Designing a minibinder against a GIY-YIG domain protein

A tryptophan on one of the target's helices marks our site, with an arginine and a glutamate about a turn away on either side. The target is a GIY-YIG domain-containing protein from Alphaproteobacteria. Every structure and outcome here is a model's prediction, untested by experiment.

The target sequence: MGIGVLRPPPAIASAWQTRPCVYILASRRHGTLYVGVTGDLVRRVWVHREHPSGFCAHYRVDRLVWYEPQTDMIAAIAFEKRLKRWRRAWKIALIEKQNPDWRDLYPELTTGTAGLQAIERPSRQ

The starting binder, 94 residues long: DAKLETYDFEVNGVPVNVMVLDKDGGNVDFKSLFEDVKKAAEKVLKKAKSAKEVREGMHKEARKILKKYGADKLRMMILIKNPGYQVSVNVKPN

Predicted structure:
């Protein structure tokens, strides 16, 4: 029973506002990791999932497992550069501190604070 | 070859972000497509009384639009950023 990725209302507000974020994608629990930075997290992760390219396409890295809003883009870029240099074990510890089950956080981003309930998905054929 | 197009607008102060991915890079009339999405959002947001109704209404309208413009090759995401909640609509062909 982990704490999960619980976001106070301000953190959820930042998730659906256009704020700079540093984020980590994974292919699966303890899989391949990709560190990125963006000015619009929801838009950026959607692109990764629907139109993968380069590294993420090759290693099938598309699950959002961690993110952190930053005060501005300069701070976000600086943190992304530092985080990319972290040892893998440190990145895993960072993810598991708030997301021990490596849940896909993307659905929660797109439903806001109502995400305490099951998140609806679009129909598929 | 794939084309990604975006369109951002507001409906009564509510920001709406639309992203359309054309996986085949065809000649989709994105201007008309985005105008159709804007009209659909206006209609849905006028009537809907809950996040669920917004999501269901926009999903229905977005599927109609994708069918009109070549549903087999398009993916669409519509993000509606109401105060206090955010609704996403991720639409695929059939």

The binder presents a four-stranded sheet to the target. Its Leu4, Met19, Met77 and Asn90 meet the target's Trp46, while its Asp8 and Arg75 form salt bridges with Arg43 and Glu50. Each candidate makes substitutions in the parent, the best binder so far, and is compared with it.

Candidate 1. Met76 to Phe, Lys81 to Leu and Gly84 to Pro come out behind in the prediction. Met76 and Lys81 only graze the target's Trp46 and Trp16, and Gly84 has no stable partner. Proline may strain its loop, but the model cannot place this candidate reliably, so the cause stays open.

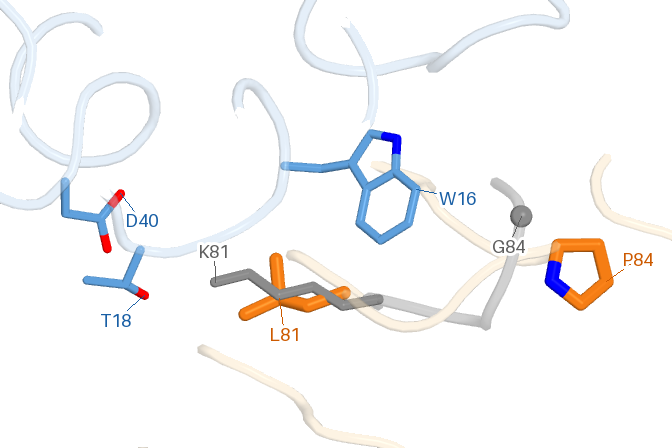
Lys81 to Leu and Gly84 to Pro, overlaid on the parent's pose near target Trp16, Thr18 and Asp40, with old side chains gray, new ones orange and target residues blue. These views use one predicted model apiece and draw its polar contacts as dashes; the text goes by what most predictions agree on, which may be fewer bonds.

Candidate 2. Asn17 to Asp, Gly84 to Lys and Ser88 to Thr leave predicted affinity about level. The binder shifts, Asp17 pairs with the target's Arg43, and Thr88 settles against its Thr110. These attractive contacts bring no net benefit, and the parent stays.

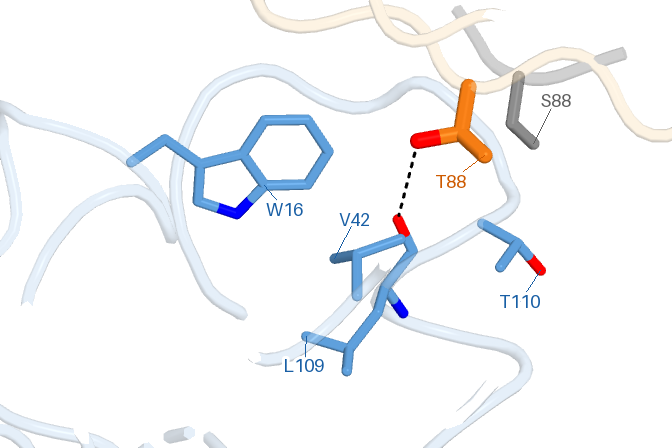
Ser88 to Thr, with target Trp16, Val42, Leu109 and Thr110.

Candidate 3. Met19 to Lys, Asn90 to Ser and Asn94 to Leu are disfavored by the calculation, and the pose becomes uncertain. Met19, on the second strand, lies against the target's Arg43 and Trp46, where lysine would put like charges together. Serine may also be too short to keep Asn90's hydrogen bond to Trp46.

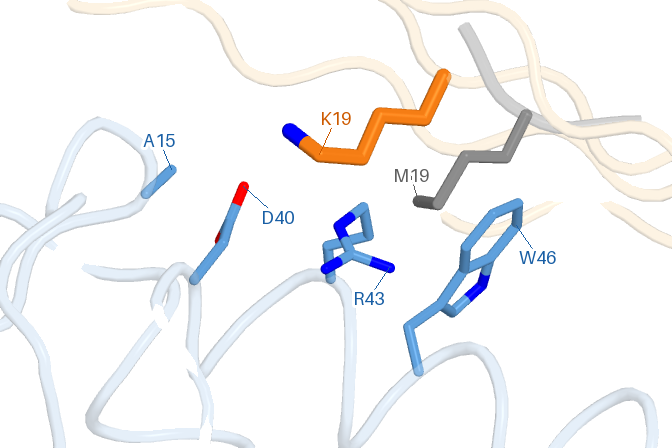
Met19 to Lys, with target Asp40, Arg43 and Trp46.

Candidate 4. With Arg55 to Glu and Arg75 to Gly, predicted affinity falls. No reliable pose emerges. Arg55, in a helix, has no lasting target contact, so I suspect position 75, where glycine gives up the salt bridge to the target's Glu50 and may loosen the third strand.

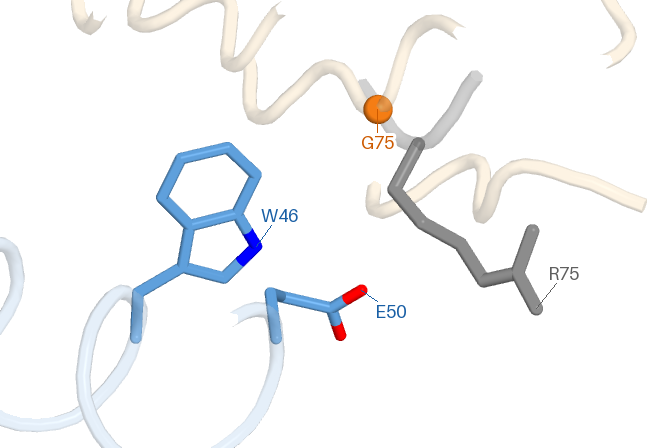
Arg75 to Gly, with target Trp46 and Glu50.

Candidate 5. Ala2 to Arg and His59 to Tyr score about even with the parent, which we keep. Ala2 touches the target's His51, and His59 has no regular partner. The candidate's placement is uncertain, so we cannot say what the arginine does.

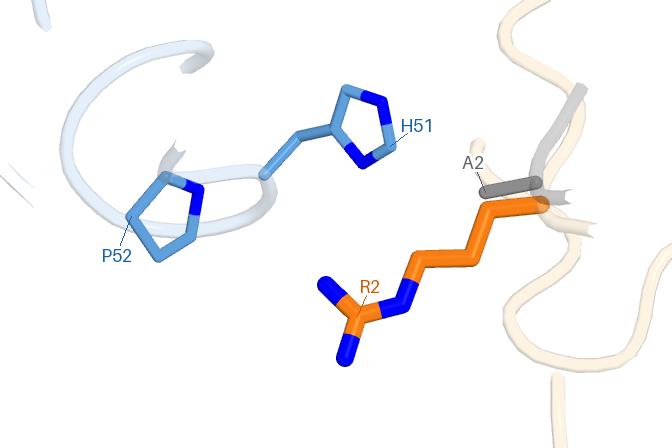
Ala2 to Arg, with target His51 and Pro52.

Candidate 6. Leu4 to Ile and Leu79 to Ile make little predicted difference. As the binder shifts, position 4 trades the target's Trp46 for Val47 and position 79 closes on Val42, but the binder's Gln86 leaves Trp16. The exchanges may simply cancel, and neither substitution is kept.

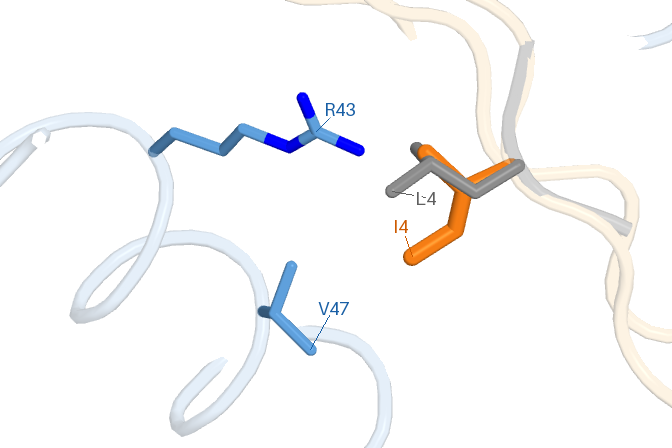
Leu4 to Ile, with target Arg43 and Val47 and the parent overlaid on the new pose.

Candidate 7. Lys81 to Ser, Gln86 to Trp and Ser88 to Gln give a predicted loss. In the parent, Gln86 rests on the target's Trp16 and Ser88 brushes Thr110. Two larger side chains could crowd the fourth strand's face, though there is no dependable pose to confirm it.

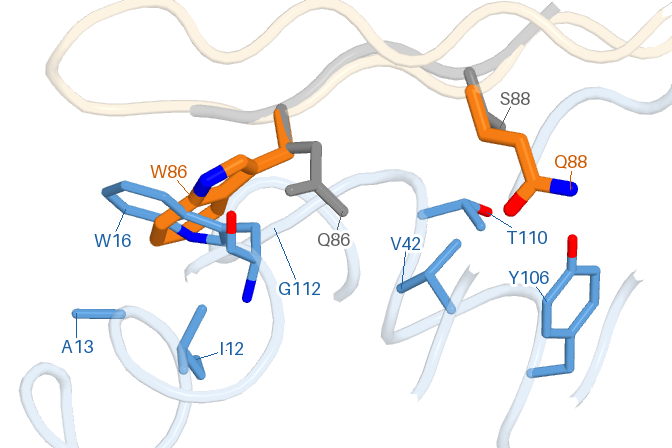
Gln86 to Trp and Ser88 to Gln, overlaid on the parent's pose near target Trp16, Tyr106 and Thr110.

Candidate 8. Ala2 to Arg, Arg75 to Ile and Met77 to Val score below the parent, again without a clear pose. Isoleucine cannot form the salt bridge to the target's Glu50, and valine may fall short of Trp46 and Tyr106, which Met77 reaches. Arg2 has already appeared without an overall penalty, pointing suspicion toward the third strand.

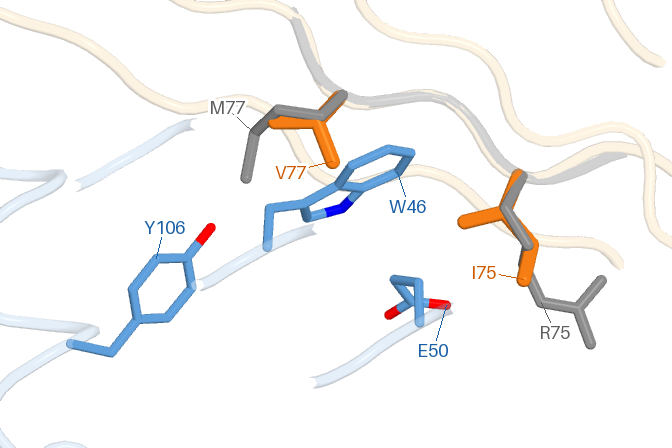
Met77 to Val and Arg75 to Ile, overlaid on the parent's pose near target Trp46, Glu50 and Tyr106.

Candidate 9. Met19 to Phe and Tyr85 to His come out far ahead in the prediction, giving us a new parent. Phe19 keeps the target's Arg43 and Trp46 and adds Val42, while His85 just skims Gly112. The binder shifts, bringing Leu4 against Arg43 but losing the Asp8 salt bridge and Gln86's contact with Trp16. The ring is the likelier contributor, since a flat, rigid surface suits both tryptophan and arginine.

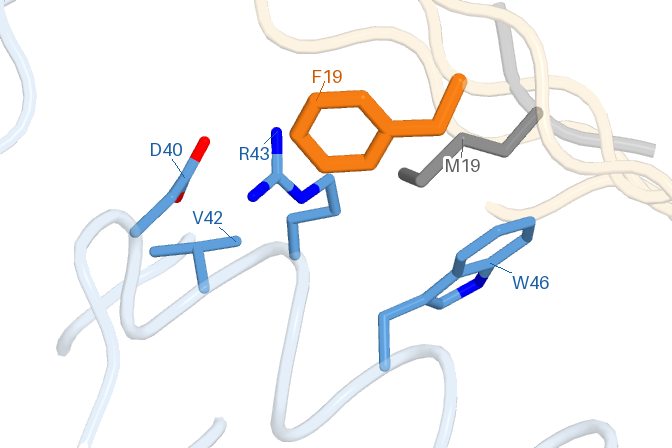
Met19 to Phe, with target Val42, Arg43 and Trp46.

Candidate 10. Phe19 to Met, Gly84 to Trp and Gln86 to Tyr produce a large predicted loss. Position 19 lets go of the target's Val42, and Trp84 finds no partner. Tyr86 reaches Trp16 and Gln17 but forfeits glutamine's hydrogen bond to the Leu109 backbone. The shifted pose gains salt bridges to Arg43 and Asp40, yet still trails. This supports the case for Phe19 without isolating it.

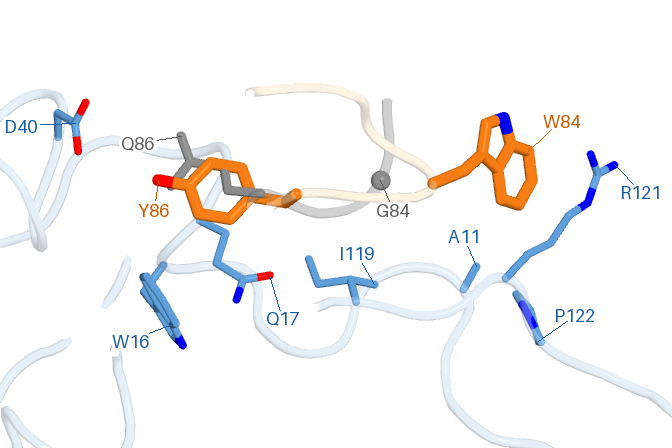
Gln86 to Tyr and Gly84 to Trp, with target Trp16, Gln17 and Asp40 and the parent overlaid on the new pose.

Candidate 11. For Pro83 to Trp and Gln86 to Leu, the calculation shows no real preference, so the parent stands. The pose moves, and position 83 loses the target's Ile12. Leu86 gives up the hydrogen bond to Leu109 but lies against Thr110, Thr111 and Leu116, with a backbone hydrogen bond to Gly112. Nonpolar contact may make up for what is lost.

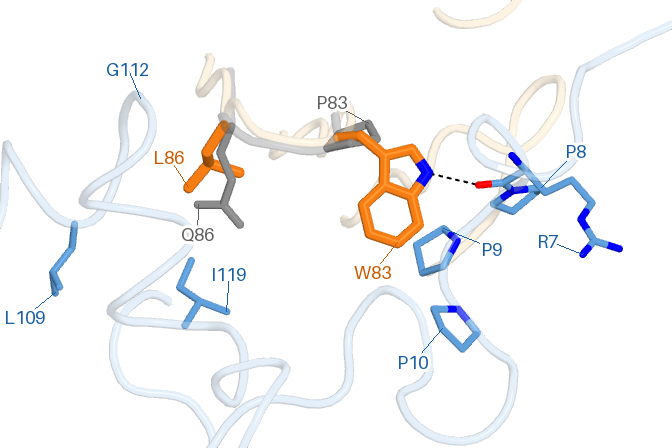
Gln86 to Leu and Pro83 to Trp, with target Pro9, Leu109 and Gly112 and the parent overlaid on the new pose.

Candidate 12. Val16 to Ile, Asn17 to Arg and Leu79 to Met raise predicted affinity, and all three are carried forward. Where Asn17 had no steady contact, Arg17 lies on the target's Trp16 and pairs with Asp40. Met79 keeps Val42 and also reaches Trp16, which the binder's Ile16 only grazes. Gln86 returns to that ring and moves its hydrogen bond to the Thr110 backbone. Enclosing this second tryptophan with long side chains plausibly explains the gain.

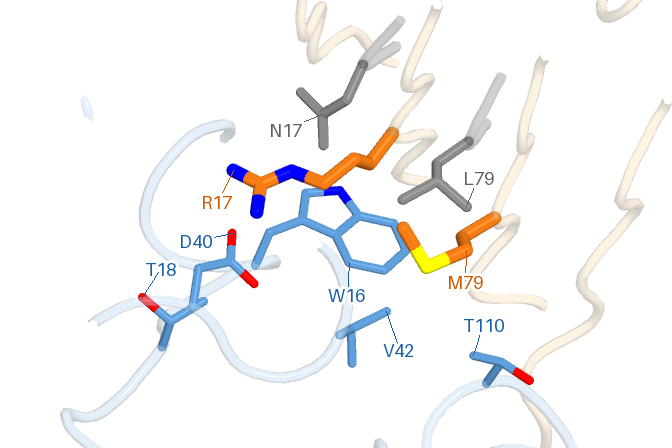
Leu79 to Met and Asn17 to Arg, with target Trp16, Asp40 and Val42.

Candidate 13. Met77 to Leu, Lys81 to Met and Gln86 to Asn are strongly disfavored by the calculation. Leu77 keeps the target's Trp46. Met81 still touches Trp16 but cannot make lysine's hydrogen bond to the Ala15 backbone. Asn86, one carbon shorter than glutamine, loses Trp16 and the hydrogen bonds to Thr110 and Gly112. Those missing bonds are the likeliest cost.

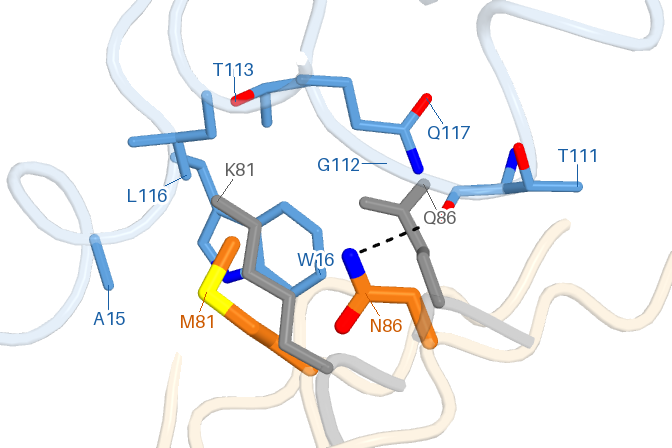
Gln86 to Asn and Lys81 to Met, with target Ala15, Trp16, Gly112 and Leu116.

Candidate 14. Arg17 to Met, Met76 to Phe and His85 to Thr fall behind in the prediction. Positions 76 and 85 remain marginal contacts. Met17 stays on the target's Trp16 but has no charge to offer Asp40, suggesting that arginine supplies more than a long side chain.

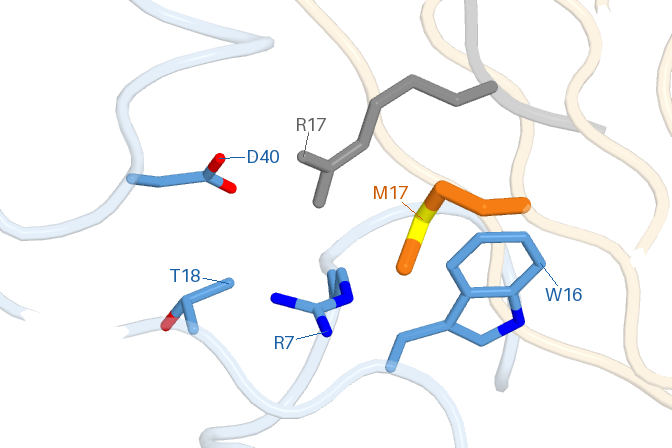
Arg17 to Met, with target Trp16, Thr18 and Asp40.

Candidate 15. Tyr69 to His, Ala71 to Gly and Met77 to Leu yield a predicted gain, and this becomes the parent. Positions 69 and 71 stay off the interface, and Leu77 meets the target's Trp46 as methionine did. Elsewhere, the binder's Lys81 and Gln86 gain Leu116, and His85 settles on Gly112. The substituted residues' own contacts do not explain the improvement. Still, Leu77 now seems an unlikely culprit in candidate 13.

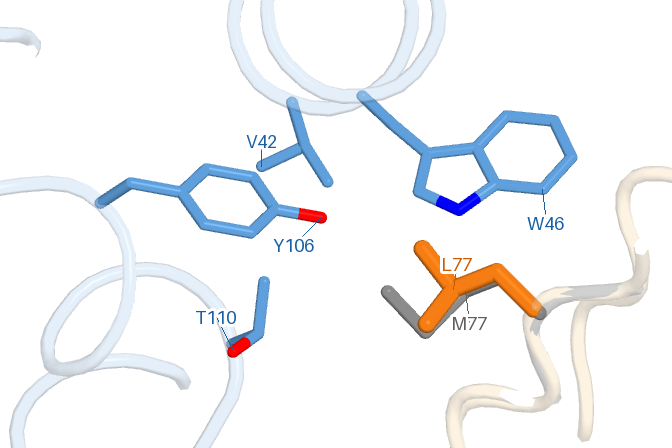
Met77 to Leu, with target Val42, Trp46 and Tyr106.

Candidate 16. Arg17 to Thr, Met79 to Ile and His85 to Arg lower predicted affinity. Thr17 loses the target's Trp16 and Asp40, Ile79 retains only a faint touch on Val42, and Arg85 leaves Gly112. As the binder shifts, Lys81 and Gln86 also leave Trp16. Uncovering that ring probably drives the loss.

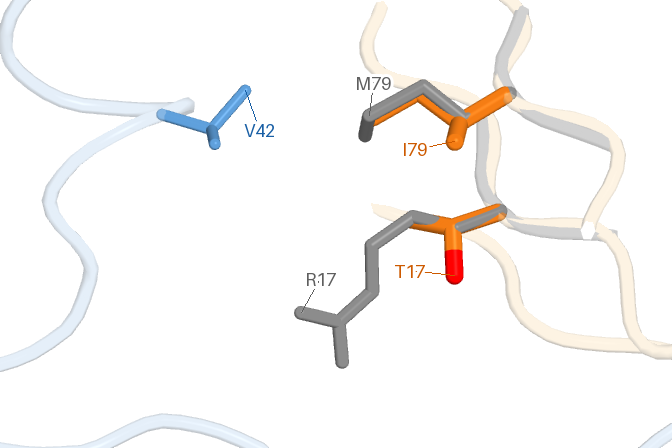
Arg17 to Thr and Met79 to Ile, with target Val42 and the parent overlaid on the new pose.

The best design overall is candidate 15, which also carries the substitutions of candidates 9 and 12. It scores far above the start in the prediction, with a confidently modelled interface.

Its sequence: DAKLETYDFEVNGVPIRVFVLDKDGGNVDFKSLFEDVKKAAEKVLKKAKSAKEVREGMHKEARKILKKHGGDKLRMLIMIKNPGHQVSVNVKPN

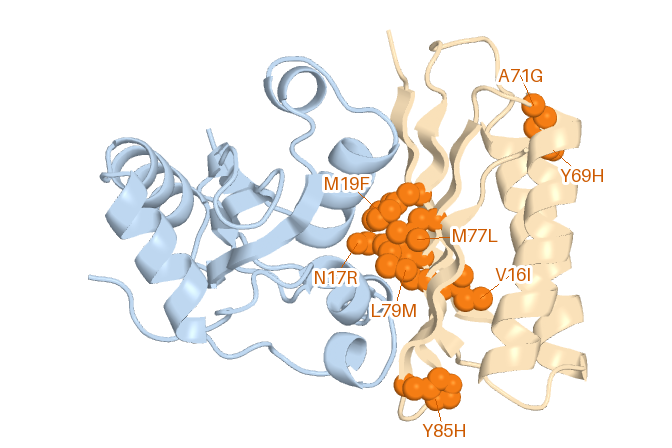
The final complex, with the target pale blue, the binder pale orange and side chains that differ from the start as orange spheres.

So what does this target want? Substitutions always come in groups here, so single preferences are inferences, but the predictions favor covering both tryptophans. At the target's Trp46, they favor an aromatic ring at binder position 19, also touching Arg43, and nonpolar leucines at 21 and 77. Arg75 pairs with Glu50, and Asn90 hydrogen-bonds to both Trp46 and Glu50.

At the target's Trp16, they favor long side chains: a flexible Met79 that also reaches Val42, an Arg17 that pairs with Asp40, and a Lys81 that bonds to the Ala15 backbone. Alongside, the binder's Gln86 and Ser88 hydrogen-bond to the target's Thr110, although leucine appears tolerable at 86.

The predictions disfavor candidates that put a positive charge at 19, replace Arg17, Arg75 or Lys81, or make position 86 shorter or aromatic. An extra salt bridge is no guarantee of a predicted gain, and the favored designs are those that keep both rings covered and the neighboring polar groups paired.